# Mutating a nanobody against a bacterial antitoxin domain

The target was a Bifidobacteriaceae protein annotated as the antitoxin component domain of a toxin-antitoxin system.

Target sequence: MSKSNKTNDMVHVAAIRKYLRTAEKFITNVNFDEFTQDEEKQYAVAHAIEQAGENVKKLSTSFRKNVNNVEWREIAGMRDCIVHNYEGIDLEILYFSVKQDSKKVIEILTEYIDKNKEFYNDDLVDFTRVNKPID

The binder was a 116-residue nanobody (VHH).

Starting sequence: QVQLQESGGGLVQPGGSLRLSCAASGDIRSIIVDGWYRQSPGKQRELVATISPFLSGNHVYSVKGRFTISRENAKNAWYLQMNSLKPEDTGVYYCHALLRGGPSSWGQGTQVTVSS

Residues are numbered sequentially along each chain, not by an antibody scheme. All structures were model-generated, and all effects on binding were predicted from them rather than measured.

The site was mostly helical. In the starting design, the binder's CDR1 lay against target R73, E74, G77 and I93. CDR2 reached from the target loop at N68 to E71 across a largely nonpolar patch around I75, M78 and V105. CDR3 met target D80, C81, N85 and I93, while framework residues touched D90, E92, F96 and Q100.

Each round mutated the best design so far, called the reference, and was compared with it.

## Round 1: F54->Y/L55->I

For the F54->Y/L55->I variant, the interface with the target was predicted to bind worse. Binder F54 had rested against target I75, M78, S97, D101 and V105, and binder L55 against D101, K104 and V105. The variant could not be placed reliably. An added hydroxyl or a branch nearer the backbone may have spoiled the fit, but this round could not separate the two. The starting design remained the reference.

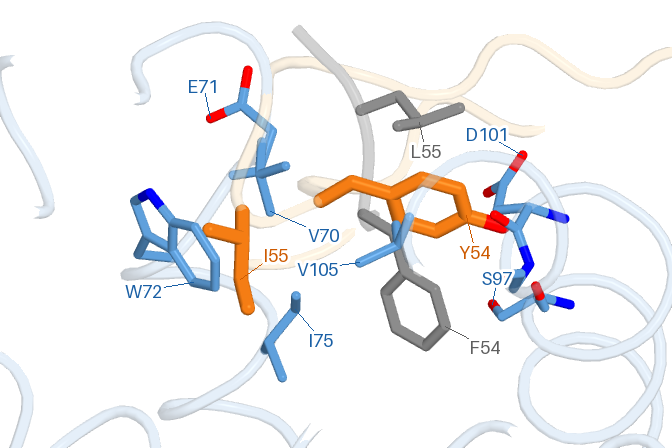
F54->Y/L55->I overlaid on the earlier pose, with old side chains gray, new ones orange and target residues, including E71, I75, D101 and V105, blue. The close-ups each come from a single predicted structure, whose polar contacts are dashed; the text goes by what most predictions agree on, which may be fewer bonds.

## Round 2: D34->P

With D34->P engineered into the binder, the target was expected to find it a tighter partner. Neither residue at this CDR1 position kept up a contact with the target. Elsewhere, binder F54 gained packing against target S102, and binder R100 against G77. Proline restricts the backbone, and the mutation also removed a negative charge, so the benefit was probably indirect. D34->P was carried forward.

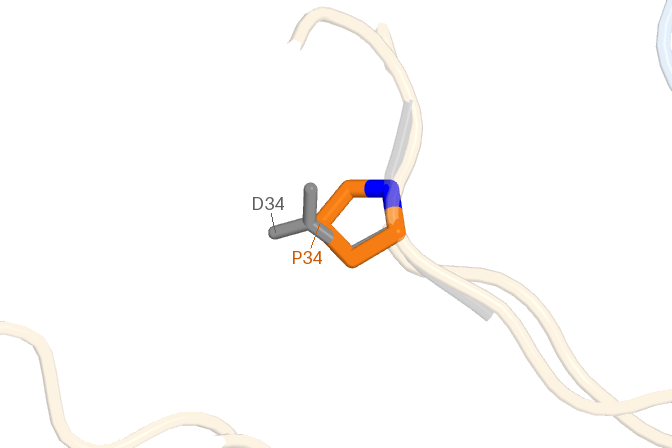
D34->P, with no target residue close enough to be drawn.

## Round 3: F54->L

The F54->L form was predicted to grip the target less tightly. Binder F54 had sat among target I75, S97, D101, S102 and V105, with a hydrogen bond between its backbone and that of E71. Leucine gave no dependable binding geometry. Since leucine is also nonpolar, the patch seemed to need the size or flat shape of the ring as well. The reference kept F54.

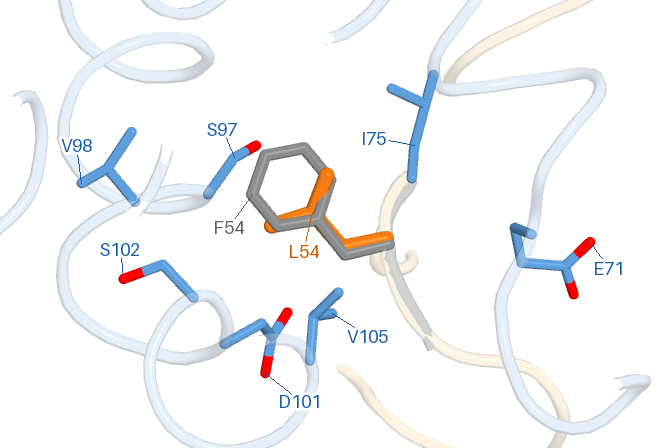
F54->L among target E71, I75, S97, D101 and V105.

## Round 4: S56->V/L98->D

When S56->V/L98->D was applied, modelled binding weakened sharply. Binder S56 in CDR2 had hydrogen-bonded to target N68, N69 and E71, while L98 in CDR3 had leaned on target C81 and I93. The variant's position was uncertain. Valine lacks a hydroxyl, and aspartate would bring charge to a nonpolar contact, which is usually costly, but neither was tested alone. Both were discarded.

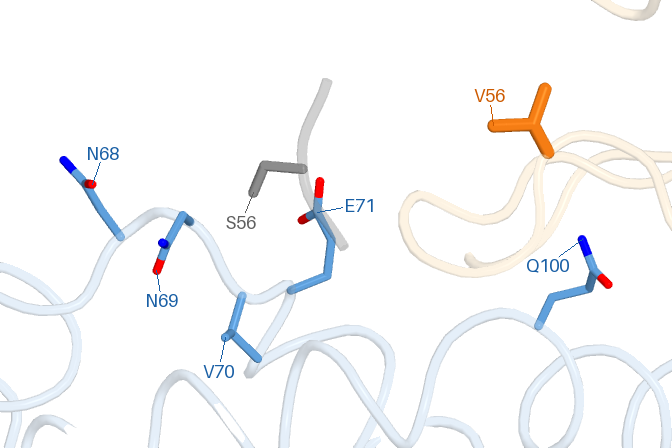
S56->V overlaid on the earlier pose, beside target N68, N69, V70 and E71.

## Round 5: I31->L/F54->R

For I31->L/F54->R, the computed call was far worse. Binder I31 in CDR1 had only grazed target R73, whereas F54 had filled the patch between target I75 and V105. No convincing complex emerged. Replacing that ring with a charged, flexible chain seemed the likelier cause, although a contribution from I31->L could not be excluded. The reference stood.

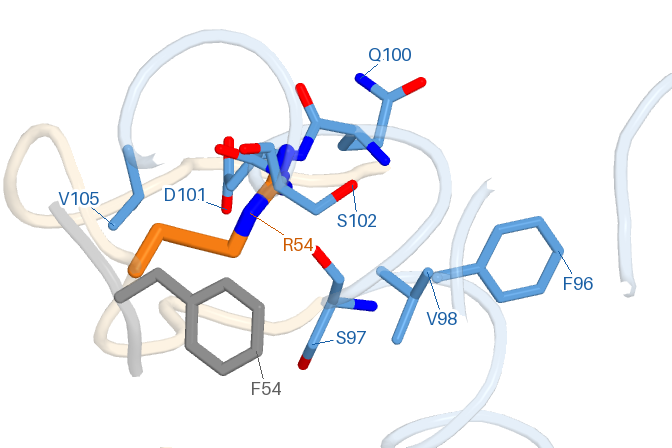
F54->R overlaid on the earlier pose, near target S97, Q100, D101 and V105.

## Round 6: P53->T/F54->Q

For the P53->T/F54->Q variant, the interface was predicted to bind far worse. Binder P53 had nestled against target M78 and S97, next to the F54 ring, and without the pair the model found no settled placement. The mutations made CDR2 more polar and removed a backbone restraint, so packing, loop shape or both may have suffered. Neither was kept.

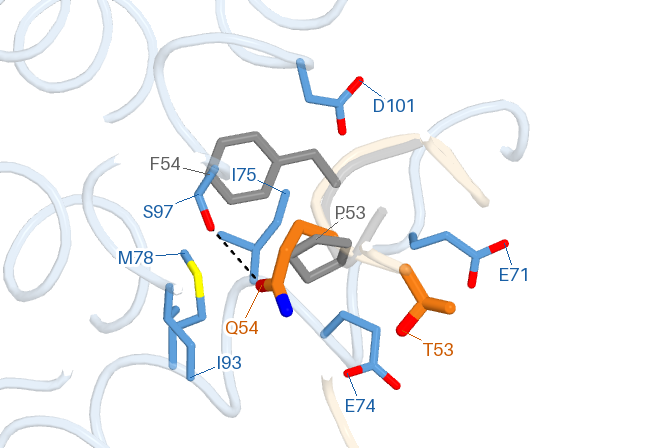
P53->T/F54->Q with target E71, I75, M78, S97 and D101.

## Round 7: S30->A/V33->A

With S30->A/V33->A built into CDR1, the target was expected to find the binder a much tighter partner. Position 30 only brushed target R73, before and after. Binder A33 kept valine's contact with target I93 and added a backbone hydrogen bond to E74.

The effects spread beyond CDR1. Binder L47 gained packing against target I93 and F54 against V98, and binder N58 formed a hydrogen bond to D101. Binder Y37 lost its packing against target D90, as did Y61 against F96 and Q100. A smaller side chain at 33 may have let the nanobody settle differently, but the credit belonged to the pair. Both entered the reference.

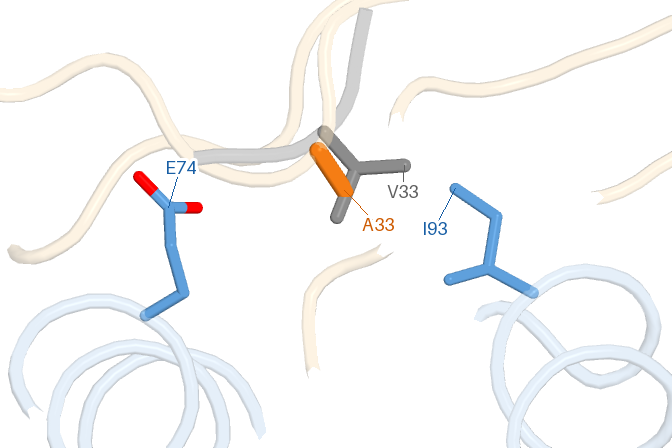
V33->A beside target E74 and I93.

## Round 8: R29->F

The R29->F form was predicted to grip the target far less tightly. This CDR1 position kept its backbone hydrogen bond to target R73, so the local contact did not explain the result. Farther away, binder L47, F54 and N58 lost the contacts gained in round 7, while binder V60 and Y61 picked up others around target F96 and Q100. That pattern suggested a shift in how the nanobody sat. R29 stayed.

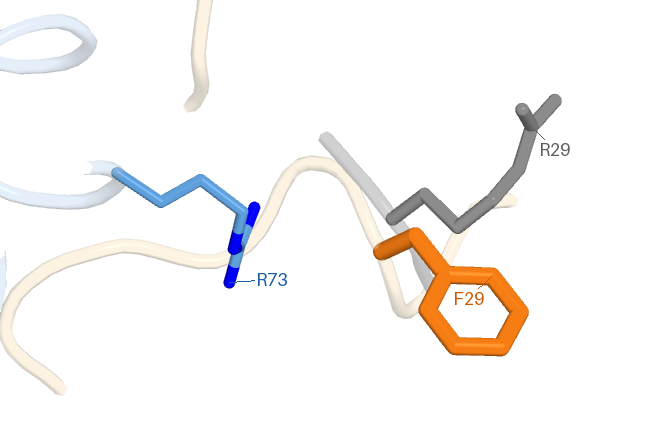
R29->F beside target R73.

## Round 9: I31->K

When I31->K was applied, predicted binding weakened greatly. Binder I31 had made only glancing contact with target R73 and E74, yet the lysine variant could not be positioned with confidence. Such light contacts offered little explanation, though a new positive charge near target R73 or a change in CDR1 shape was possible. The mutation was dropped.

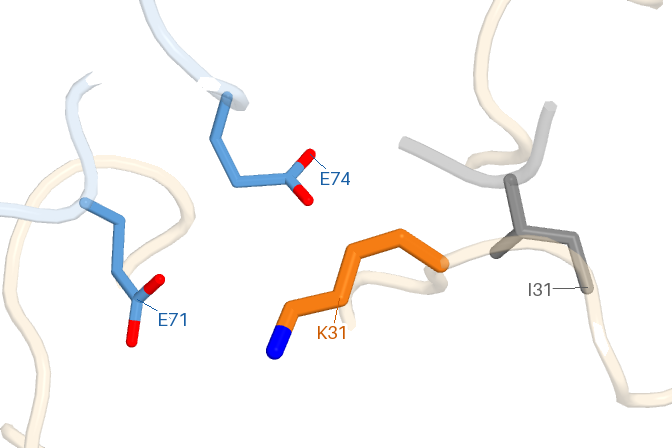
I31->K near target E71 and E74.

## Round 10: L55->H/R100->V

For L55->H/R100->V, the computed call was far worse. Binder L55 had lain against target D101, K104 and V105. Binder R100 in CDR3 had formed a salt bridge with target D80, touched G77 and hydrogen-bonded to the backbone of R73, close to that residue's like charge. The variant had no reliable pose. Histidine made one position more polar and valine removed the other's charge, leaving the cause unresolved. The reference was unchanged.

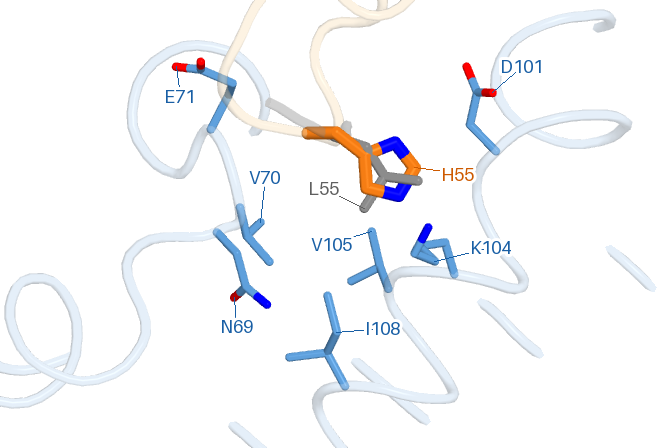
L55->H with target D101, K104, V105 and I108.

## Round 11: L98->F/R100->S

For the L98->F/R100->S variant, the interface was predicted to bind far worse. Binder L98 had fitted between target C81, D90 and I93, while R100 reached target D80. The model gave no trustworthy arrangement for the altered binder. Phenylalanine may have been too bulky, and serine could not make a salt bridge, but this round alone could not say which mattered. Neither was retained.

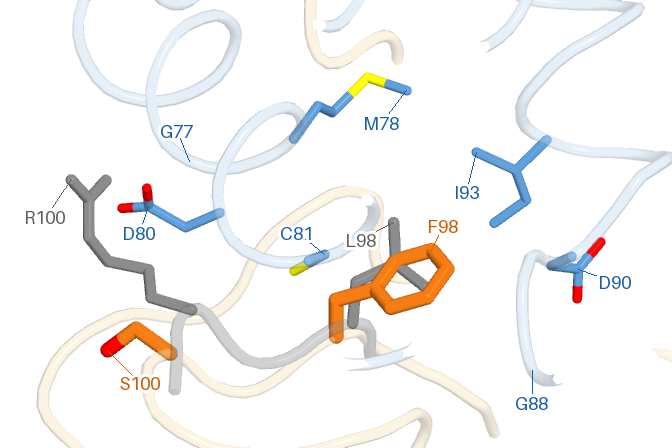
L98->F/R100->S with target G77, D80, C81, D90 and I93.

## Round 12: S52->R/S56->K

With S52->R/S56->K engineered into CDR2, the target was expected to find the binder a much looser partner. Binder R52 replaced serine's hydrogen bond to target D101 with packing and a salt bridge. Binder K56 kept the backbone bond to target N69 and lay against N69 and E71, but lost the hydrogen bonds to N68 and E71.

Binder L47, F54 and N58 again gave up their round 7 gains, while Y61 met target F96. The long side chains may have displaced the binder despite complementing the nearby acidic residues. The reference kept both serines.

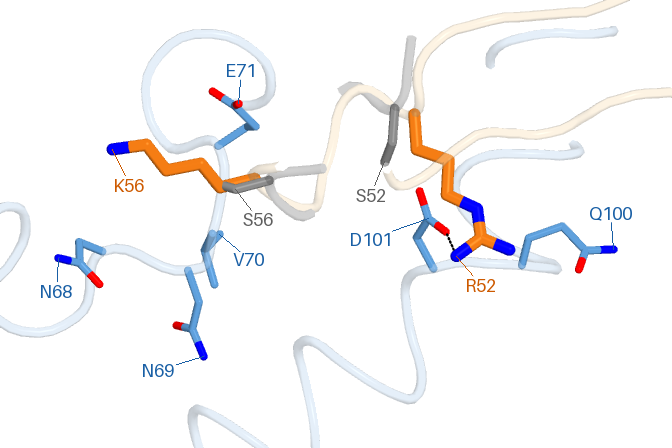
S52->R/S56->K with target N68, N69, E71 and D101.

## Round 13: R100->S

The R100->S form was predicted to grip the target about as tightly as the reference. Serine gave up the salt bridge to target D80 and the bond to R73, and only skimmed G77, D80 and C81. Contacts also shifted around binder S56, N58, V60 and Y61. Relief of repulsion from target R73 may have offset the losses.

The reference stayed as it was. Because R100->S alone was roughly neutral, the large drop in round 11 now pointed to L98->F, alone or in combination.

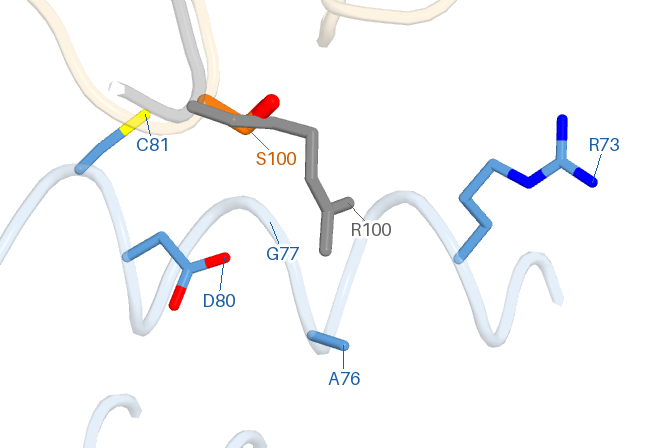
R100->S near target R73, G77, D80 and C81.

## Round 14: L55->Y

When L55->Y was applied, modelled binding weakened substantially. Tyrosine still touched target K104 and reached I108, but lost leucine's contacts with D101 and V105. Binder framework residues L47, V60 and S62 also lost packing against target I93, S97 and F96, respectively. The larger ring apparently could not sit where leucine had, and may have eased the framework off that helix. L55 was kept.

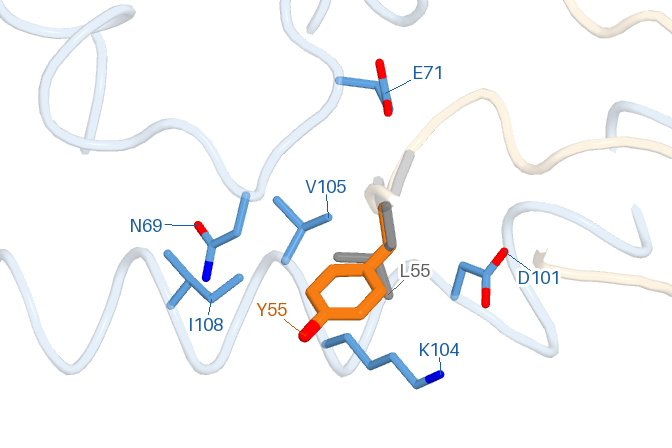
L55->Y with target D101, K104, V105 and I108.

## Round 15: L98->K

For L98->K, the computed call was far worse. Binder L98 had contacted target C81, D90 and I93, and with lysine there was no well-defined complex. Although target D90 offered an opposite charge, C81 and I93 probably favored a compact nonpolar partner. That reading also fitted the variants carrying aspartate or phenylalanine here. The reference held.

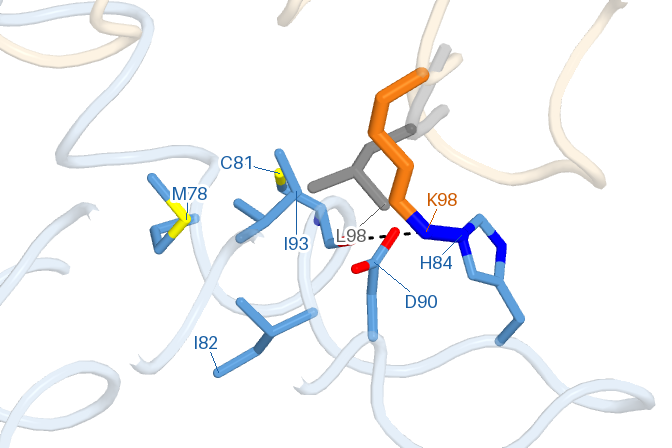
L98->K with target M78, C81, D90 and I93.

## Round 16: S56->P

For the S56->P variant, the interface was predicted to bind better. Proline gave up serine's hydrogen bonds to the target loop and instead lay against N69, V70 and E71. Binder R100 also gained packing against target R73.

Exposed hydrogen bonds compete with water and often contribute little, so a ring that fitted the surface and stiffened CDR2 may have been worth more. This made the lost serine bonds an unlikely full explanation for rounds 4 and 12. S56->P joined the reference.

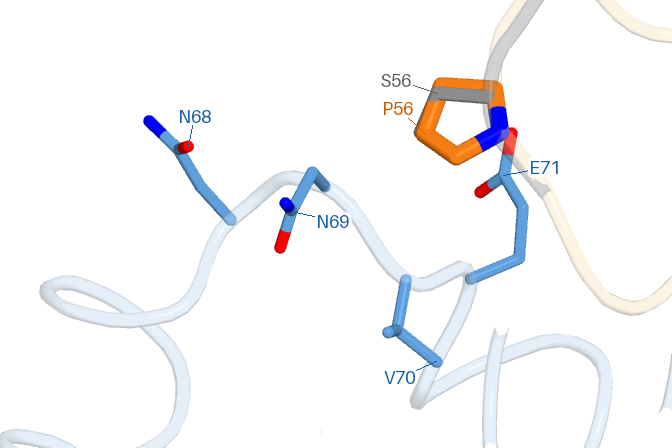
S56->P beside target N68, N69, V70 and E71.

## Round 17: F54->Y

With F54->Y introduced alone, the target was expected to find the binder a much looser partner. Binder F54 had been surrounded by target I75, S97, V98, D101 and V105, and the tyrosine variant could not be seated reliably. The only chemical difference was a hydroxyl, which suggested that the pocket lacked either room or a hydrogen-bond partner for it. This agreed with round 1, and F54 remained.

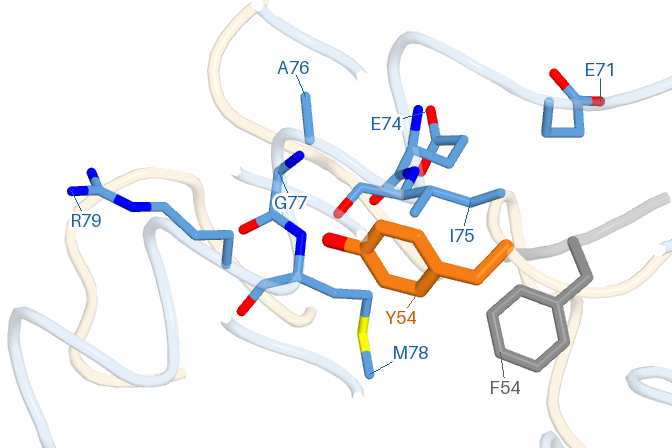
F54->Y overlaid on the earlier pose, near target E71, E74, I75 and M78.

## Round 18: H96->I

The H96->I form was predicted to grip the target far less tightly. Both residues at this CDR3 position made only slight contact with target D90 and I93. Binder Y37 gained a hydrogen bond to target E92, and R100 added contacts with D80 and C81. However, binder I32 lost its packing against target M78 and C81, and A33 lost I93. Histidine may have helped hold CDR1 against the target. The mutation was not adopted.

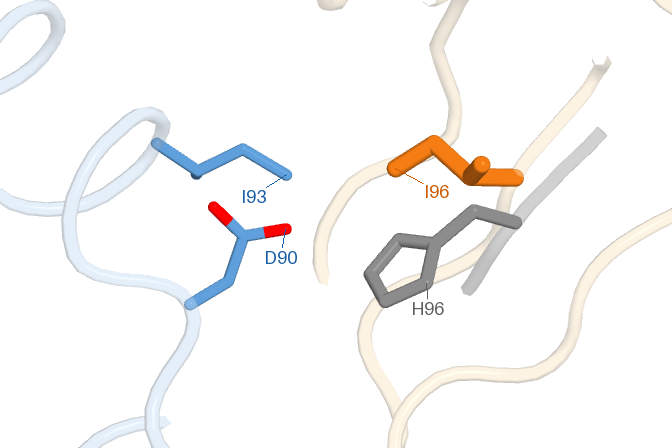
H96->I near target D90 and I93.

## The resulting design

The best design was the reference from round 16, carrying S30->A/V33->A/D34->P/S56->P. It was predicted to bind far better than the start, and its interface was modelled with confidence.

Final sequence: QVQLQESGGGLVQPGGSLRLSCAASGDIRAIIAPGWYRQSPGKQRELVATISPFLPGNHVYSVKGRFTISRENAKNAWYLQMNSLKPEDTGVYYCHALLRGGPSSWGQGTQVTVSS

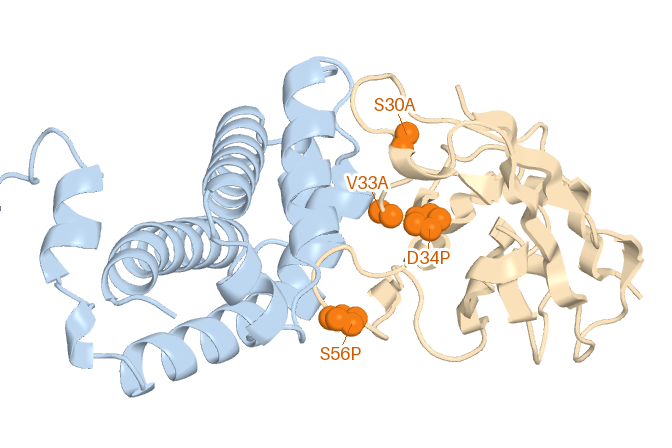
The whole final complex, with the target pale blue, the binder pale orange and side chains that differ from the start as orange spheres.

## What this target wants from a binder

The predictions favored closely fitted nonpolar side chains at the core: phenylalanine at binder position 54 against target I75, V98 and V105, leucine at 55 against K104 and V105, and leucine at 98 against C81 and I93. Every variant that altered one of these fared worse. Binder I32, L47 and P53 supplied further packing, while S52 and N58 hydrogen-bonded to target D101, though none of these was tested alone.

Around that core, the predictions favored small or rigid residues: alanines at binder positions 30 and 33, taken together, and prolines at 34 and 56. They also favored keeping binder R29, I31 and H96, despite their sparse side-chain contacts with the target. Position 100 accepted either arginine or serine, so its salt bridge appeared dispensable.

The predictions argued against added bulk, polarity or charge at binder positions 54, 55 and 98, and against long basic side chains at 52 and 56 together, even where they made a new salt bridge.